The binder covered a surface formed by a helix bearing both charged and nonpolar side chains, part of a second helix, an exposed strand and nearby loops. This surface belonged to a DUF732 domain-containing protein from Paracoccaceae, and the binder was a 126-residue nanobody.

Target sequence: MGLASTLCLIAGGAHAQADHFANIELDPVATQAQCLSQARQALEILAASGGDDNPDISQGEWSTFGWNIPPLIADISVICPVFGGQAHPFATAHTTGDGNEPGDLIEAYAEIFNKF

Starting nanobody: EVQLVESGGGVVQPGGSLRLSCAASGFTLRLGEMYWYRQAAGIERELIASIDFTGGTTYVDSVKGRFTISRDNSENTMYLQMNSLRAEDTGLYYCAKKTYERIGGVYSSSRGYFVWGQGTLVTVSS

In silico complex, binder last:
């Protein structure tokens, strides 16, 4: 009375880790330089609150990236396009894994960013 | 969805103490921008204390040294410890979380709003 088909059902229970994104339009700031500086400082504050006092931050000419930012171990990108005489920051957070929804994190980032 | 439920209100004599609780669900309390407000009869809600995700706190002058905001991230619960209560502290106490509206899957920091609990009544009377 082998129900070998039952054992095959157990093997089908594995789950792939999911990717999650949250996006936010931040308030405009006066200049692209201010946007870049503010984005970096806000990432440093966010990372420090999660126990990383030396976060891995990269900056391009109009973008800022934080890599593996705690507590969710998120990658966070901030771009600083200029139009209408202001910089218009846009940020994206990416996380992986069940229960690692980056919405709370991107809202926390916005609170830091907006307090400058 | 974000939900907040306050508890711990009641009747207390002047000089007494109460601890209010705000049980949170639908978000990670540790990452939230959290507030306590109170509303006395006939006036608008007044901000009395805040705590941010860094642990930074603020208090209105009338409660400094008497009230302490705190949170327990393992219980997803925020607290307000109220000591040396006065008649002027009588009111309906609300916890609140600042959040941002999502439009088409994108948050907008220009569209911030508060999610409120139902409130818990504190009466300080002899």
């Amino acid at each position: 009375m082998g129900l070998a088909s039952t054992l095959c059902l157990i093997a089908g229970g594995a789950h792939a880790q999911a990717d999650h994104f949250a996006n936010i339009e931040l308030d405009p700031v006066a200049t692209q330089a201010q946007c870049l500086s503010q984005a970096r400082q806000a990432l440093e504050i966010l990372a420090a609150s999660g126990g990383d006092d030396n976060p891995d931050i990269s900056q391009g000419e109009w973008s800022t990236f934080g890599w593996n930012i705690p507590p969710l171990i998120a990658d966070i990108s901030v771009i600083c396009p200029v139009f209408g005489g202001q910089a218009h920051p846009f940020a994206t957070a990416h996380t992986t894994g069940d229960g690692n929804e980056p919405g709370d994190l991107i809202e926390a980032y916005a609170e830091i960013f907006n307090k400058f | 969805e974000v939900q907040l439920v306050e508890s711990g209100g009641g009747v207390v004599q002047p000089g007494g103490s109460l601890r209010l609780s705000c049980a949170a669900s639908g978000f990670t309390l540790r990452l939230g921008e959290m507030y306590w407000y109170r509303q006395a009869a006939g006036i608008e809600r007044e901000l009395i204390a805040s705590i941010d995700f860094t642990g930074g706190t603020t208090y209105v002058d009338s409660v400094k040294g008497r009230f302490t905001i705190s949170r327990d991230n393992s219980e997803n619960t925020m607290y307000l410890q109220m000591n040396s209560l006065r008649a002027e502290d009588t009111g309906l106490y609300y916890c609140a979380k600042k959040t941002y509206e999502r439009i088409g899957g994108v948050y907008s920091s220009s569209r911030g709003y508060f999610v409120w609990g139902q409130g818990t009544l504190v009466t300080v009377s002899s």

Every structure and every effect on binding described here came from computation, not experiment. Residues are numbered sequentially along each chain, without an antibody numbering scheme. Each mutant was compared with the reference, the best design up to that point.

## Glu33→Val in CDR1

Owing to Glu33→Val, the complex was predicted to become neither stronger nor weaker, and the starting design remained the reference. The binder's glutamate had formed a salt bridge with target Lys115 while lying against the like-charged Glu111. Valine still touched Glu111 but removed attraction and repulsion together, which may have cancelled out.

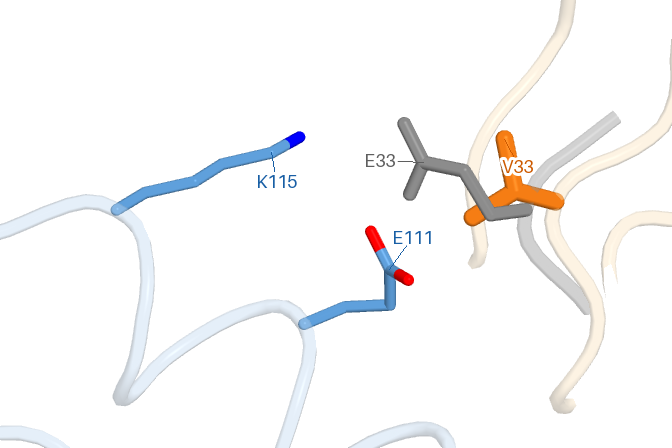
Glu33→Val, with the old side chain in gray, the new in orange, and target Glu111 and Lys115 in blue. Throughout, dashed lines are the polar contacts of just the one model drawn; a bond that most other predictions lack is treated as absent in the text.

## Tyr100→Asn in CDR3

If the binder took on Tyr100→Asn, its engagement with the target was expected to be impaired. Tyrosine had rested against Glu107, Ala110 and Glu111 of the target helix, hydrogen-bonding to Glu111 and, through its backbone, to Glu107. The mutant could not be placed reliably on the target, but asparagine was probably too small to cover this stretch.

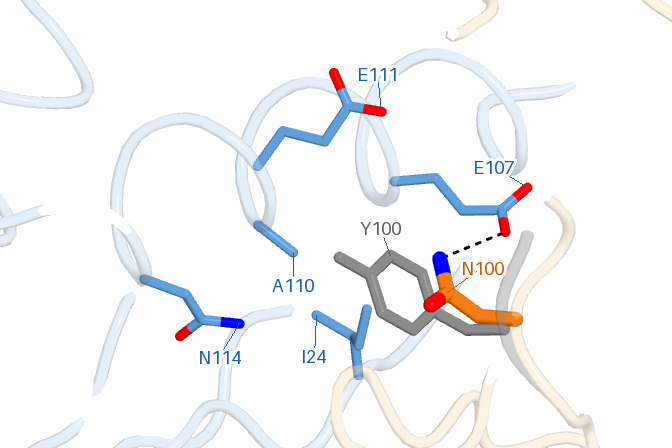
Tyr100→Asn beside target Glu107, Ala110 and Glu111.

## Ser109→Ala in CDR3

The Ser109→Ala substitution was neutral with respect to predicted affinity and was not kept. Alanine gave up serine's hydrogen bonds to target Asp27, yet retained the backbone pairing with Glu25 and nestled against Ile24 and Leu26. The main chain thus seemed to matter more than the hydroxyl.

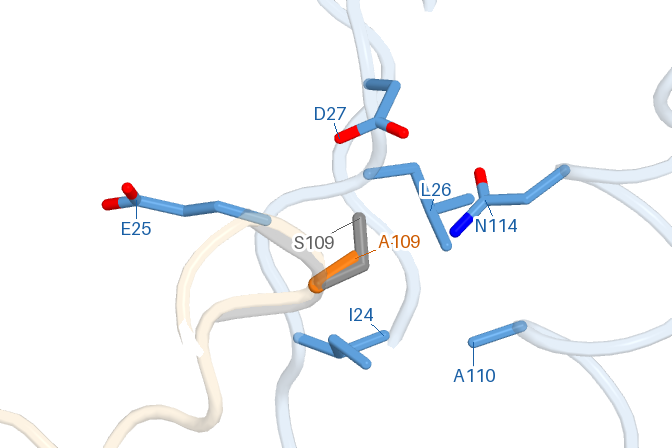
Ser109→Ala with target Ile24, Glu25, Leu26 and Asp27.

## Thr54→Asn in CDR2

No effect on affinity was expected from Thr54→Asn, and the reference stood. Threonine had only grazed target Ile45, and asparagine brushed Ile45 and Ser49 just as lightly. Neither side chain appeared to contribute much at this margin of the interface.

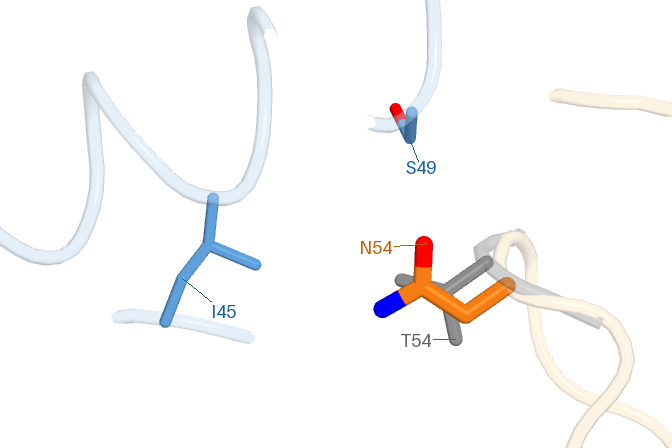
Thr54→Asn near target Ile45 and Ser49.

## Leu31→Lys in CDR1

In terms of predicted binding, Leu31→Lys made the binder far inferior to the reference. Leucine had been tucked among target Pro71, Asp104 and Leu105. No trustworthy arrangement emerged for the mutant. A likely cause was the cost of burying a charge in a largely nonpolar niche, even with an aspartate nearby.

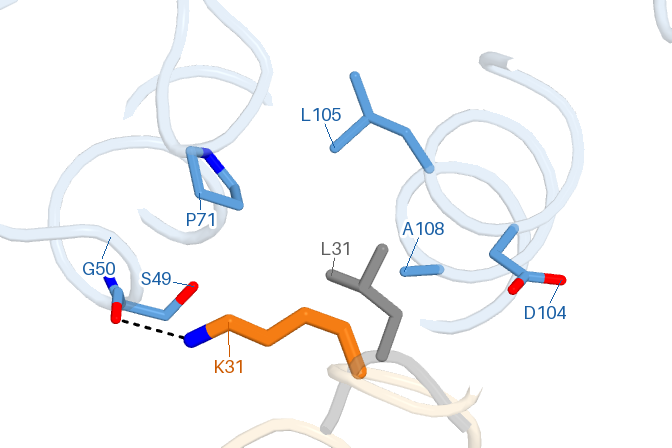
Leu31→Lys among target Pro71, Asp104 and Leu105.

## Tyr100→Gln in CDR3

Owing to Tyr100→Gln, the modelled complex weakened greatly, and its geometry became uncertain. Glutamine reaches farther than asparagine and can also form hydrogen bonds, but it lacks the broad ring that tyrosine had laid along target Glu107, Ala110 and Glu111. Length and polarity apparently could not replace that surface.

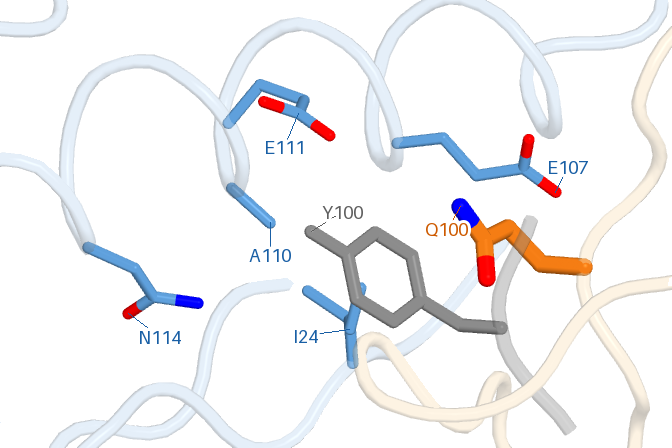
Tyr100→Gln alongside target Glu107, Ala110 and Glu111.

## Tyr100→His in CDR3

If the binder took on Tyr100→His, its engagement was predicted to suffer. Histidine still touched and hydrogen-bonded to target Glu107 and Glu111, but it no longer reached Ala110, and binder Thr99 lost its hydrogen bond to target Glu107. Together with the amide mutants, this suggested that the site needed tyrosine's larger ring as well as its polar contacts.

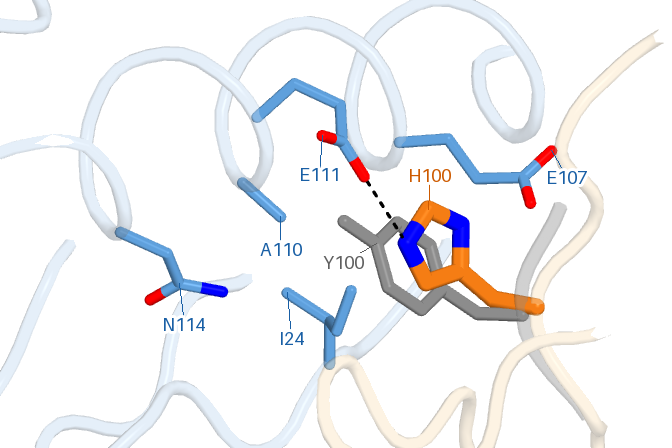
Tyr100→His with target Glu107, Ala110 and Glu111.

## Ser109→Tyr in CDR3

The Ser109→Tyr substitution sharply reduced computed affinity. Serine had sat close against target Glu25, Leu26 and Asp27, whereas the mutant had no dependable placement. Since alanine had been tolerated, bulk was the probable fault: a large ring could push the loop away from its backbone partner.

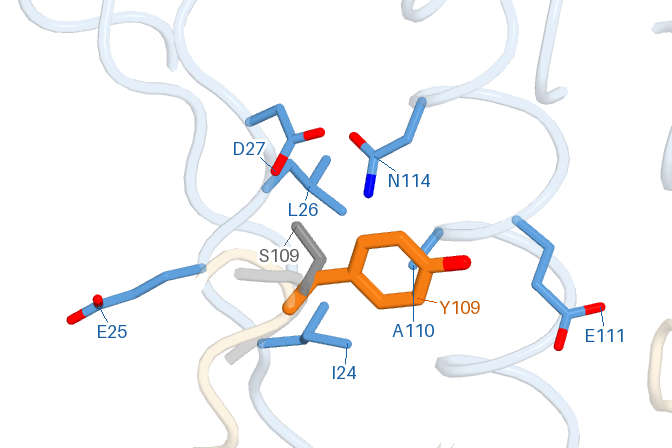
Ser109→Tyr beside target Glu25, Leu26, Asp27 and Asn114.

## Phe53→Val in CDR2

The predicted effect of Phe53→Val on affinity was strongly beneficial, and this mutant became the reference. Phenylalanine had spanned target Leu46 and Ser49 on one helix and Ala108 and Ile112 on the other. Valine kept only Ala108 and Ile112, while neighbouring binder Thr54 gained contact with target Ile112. The smaller hydrophobic side chain may have let the loop settle closer, a fit worth more than the contacts surrendered.

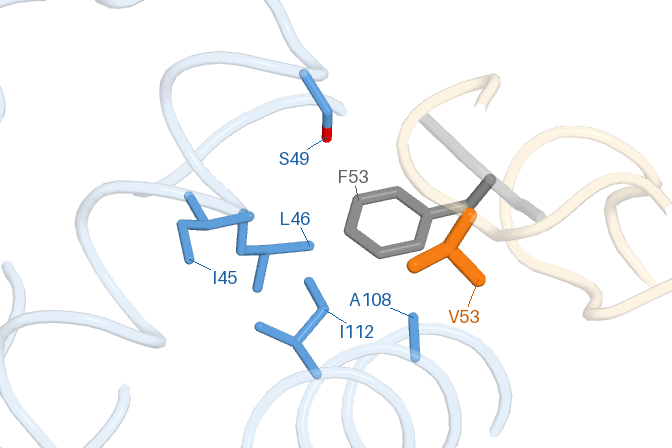
Phe53→Val with target Leu46, Ser49, Ala108 and Ile112.

## Thr58→Asp in CDR2

In terms of modelled binding, Thr58→Asp left the binder on par with the new reference, and the edit was dropped. Neither residue made lasting contact with the target, so the added charge presumably had little to act on.

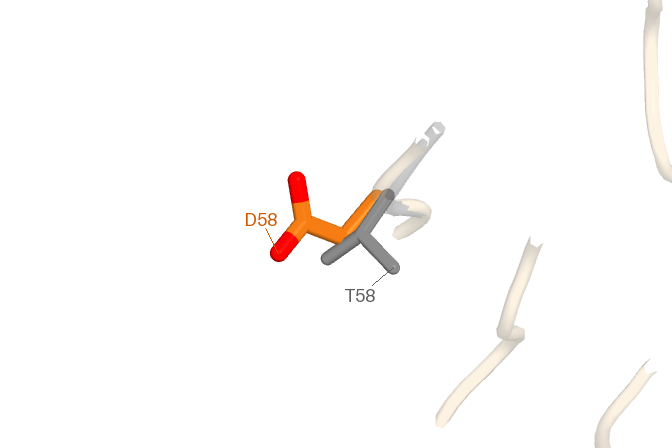
Thr58→Asp, with no target residue close enough to be drawn.

## Gly112→Pro in CDR3

Owing to Gly112→Pro, the complex was predicted to strengthen, and the edit joined Val53 in the reference. Neither glycine nor proline touched the target consistently, so contacts did not explain the gain. Proline restricts a backbone that glycine leaves flexible, and it may have steadied CDR3 in a shape suited to the target.

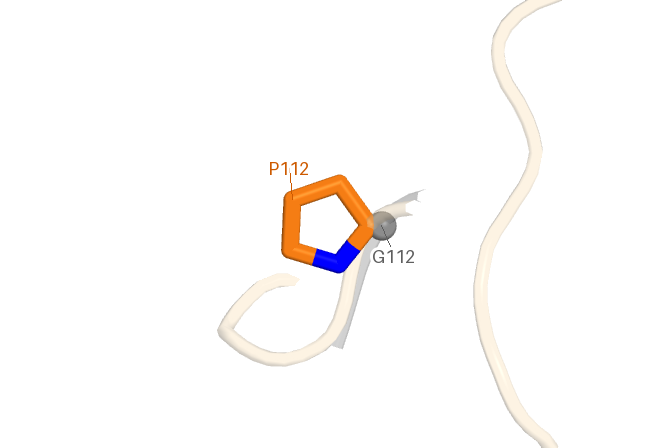
Gly112→Pro in the binder, with no target residue near enough to show.

## Val106→Thr in CDR3

If the binder took on Val106→Thr, its engagement was expected to be preserved. The similarly shaped threonine stayed against target Asn23, Ile24 and Glu25 but lost valine's contact with Phe90. Elsewhere, binder Asp52 recovered a salt bridge to target Lys115 seen in the starting design. The changes may have balanced, and the reference kept valine.

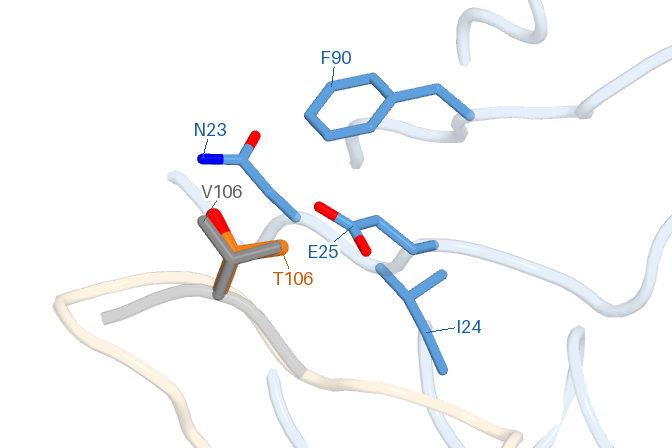
Val106→Thr near target Asn23, Ile24, Glu25 and Phe90.

## Arg30→Lys in CDR1

The Arg30→Lys substitution left predicted affinity about the same and was not adopted. Arginine had leaned on target Ser49 and hydrogen-bonded to it, whereas lysine scarcely reached it. Binder Thr54 also slipped off target Ile112. These contacts therefore seemed dispensable, a caution against crediting Thr54 alone for the earlier gain from Val53.

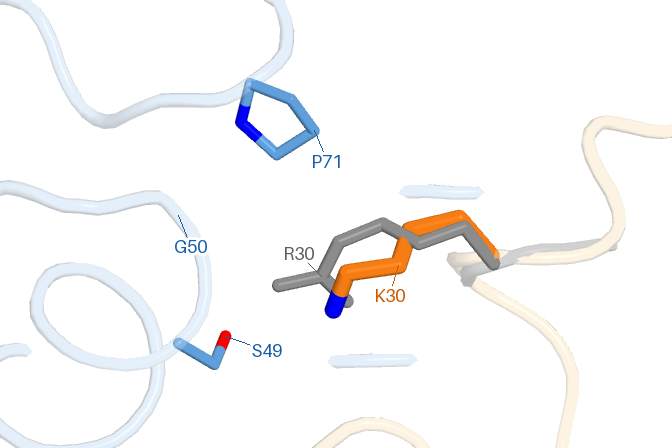
Arg30→Lys beside target Ser49, Gly50 and Pro71.

## Ser110→Asp in CDR3

The computed effect of Ser110→Asp on affinity was detrimental. Both residues merely skimmed target Asp27, but aspartate brought a negative charge near that carboxylate, and binder Tyr100 lost contact with target Ala110. Repulsion was a plausible cause, since charges interact without close packing.

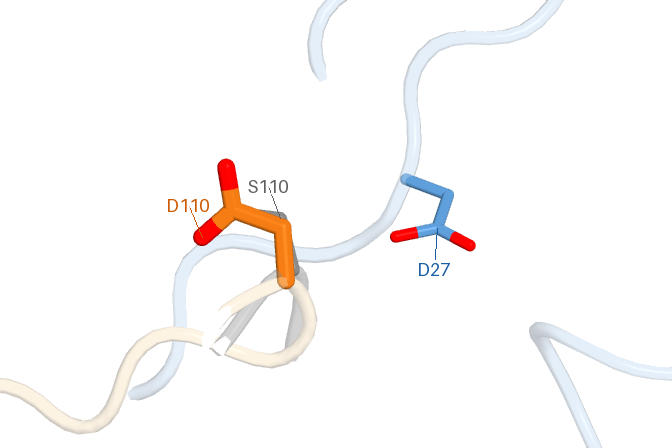
Ser110→Asp near target Asp27.

## Val53→Trp in CDR2

In terms of predicted binding, Val53→Trp made the binder far inferior to the reference. Tryptophan kept valine's contacts with target Ala108 and Ile112 and added Ile45, Leu46 and Ser49. Although binder Thr28 gained packing against target Asp104, binder Leu31, Glu33 and Thr54 lost theirs against target Ala108, Glu111 and Ile112, respectively. The large ring probably propped its neighbours off the helix, consistent with valine also outperforming phenylalanine.

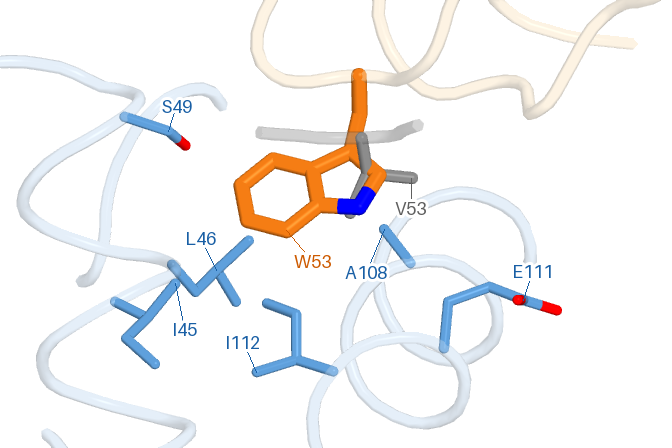
Val53→Trp among target Ile45, Leu46, Ser49, Ala108 and Ile112.

## What the target favored

The best design carried Phe53→Val and Gly112→Pro. Its interface was modelled with confidence, and it was predicted to bind far better than the starting nanobody.

Final sequence: EVQLVESGGGVVQPGGSLRLSCAASGFTLRLGEMYWYRQAAGIERELIASIDVTGGTTYVDSVKGRFTISRDNSENTMYLQMNSLRAEDTGLYYCAKKTYERIGGVYSSSRPYFVWGQGTLVTVSS

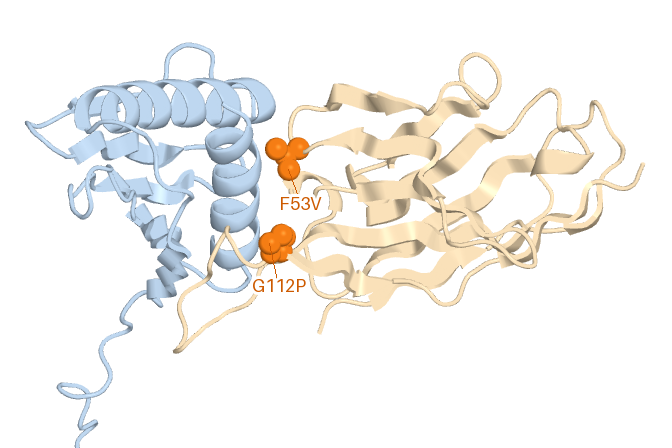
The whole final complex, with the target in pale blue, the binder in pale orange, and binder Val53 and Pro112 as orange spheres.

Along the target's main helix, the predictions favored a binder with nonpolar leucine at 31, compact valine at 53 and tyrosine at 100. Polar contacts accompanied them, although these went untested: binder Lys97 and Lys98 formed salt bridges with target Glu107 and Glu111, and binder Thr28 hydrogen-bonded to target Asp104.

At the target strand, binder Tyr107 and Ser109 supplied backbone pairing, and the predictions favored a small residue at 109, with valine or threonine acceptable at 106. Proline was preferred to glycine at binder position 112, while positions 30, 33, 54 and 58 tolerated the edits tried. In the binder, the predictions argued against bulky rings at 53 or 109, lysine at 31, smaller polar replacements for Tyr100, and a negative charge at 110 beside the target's Asp27.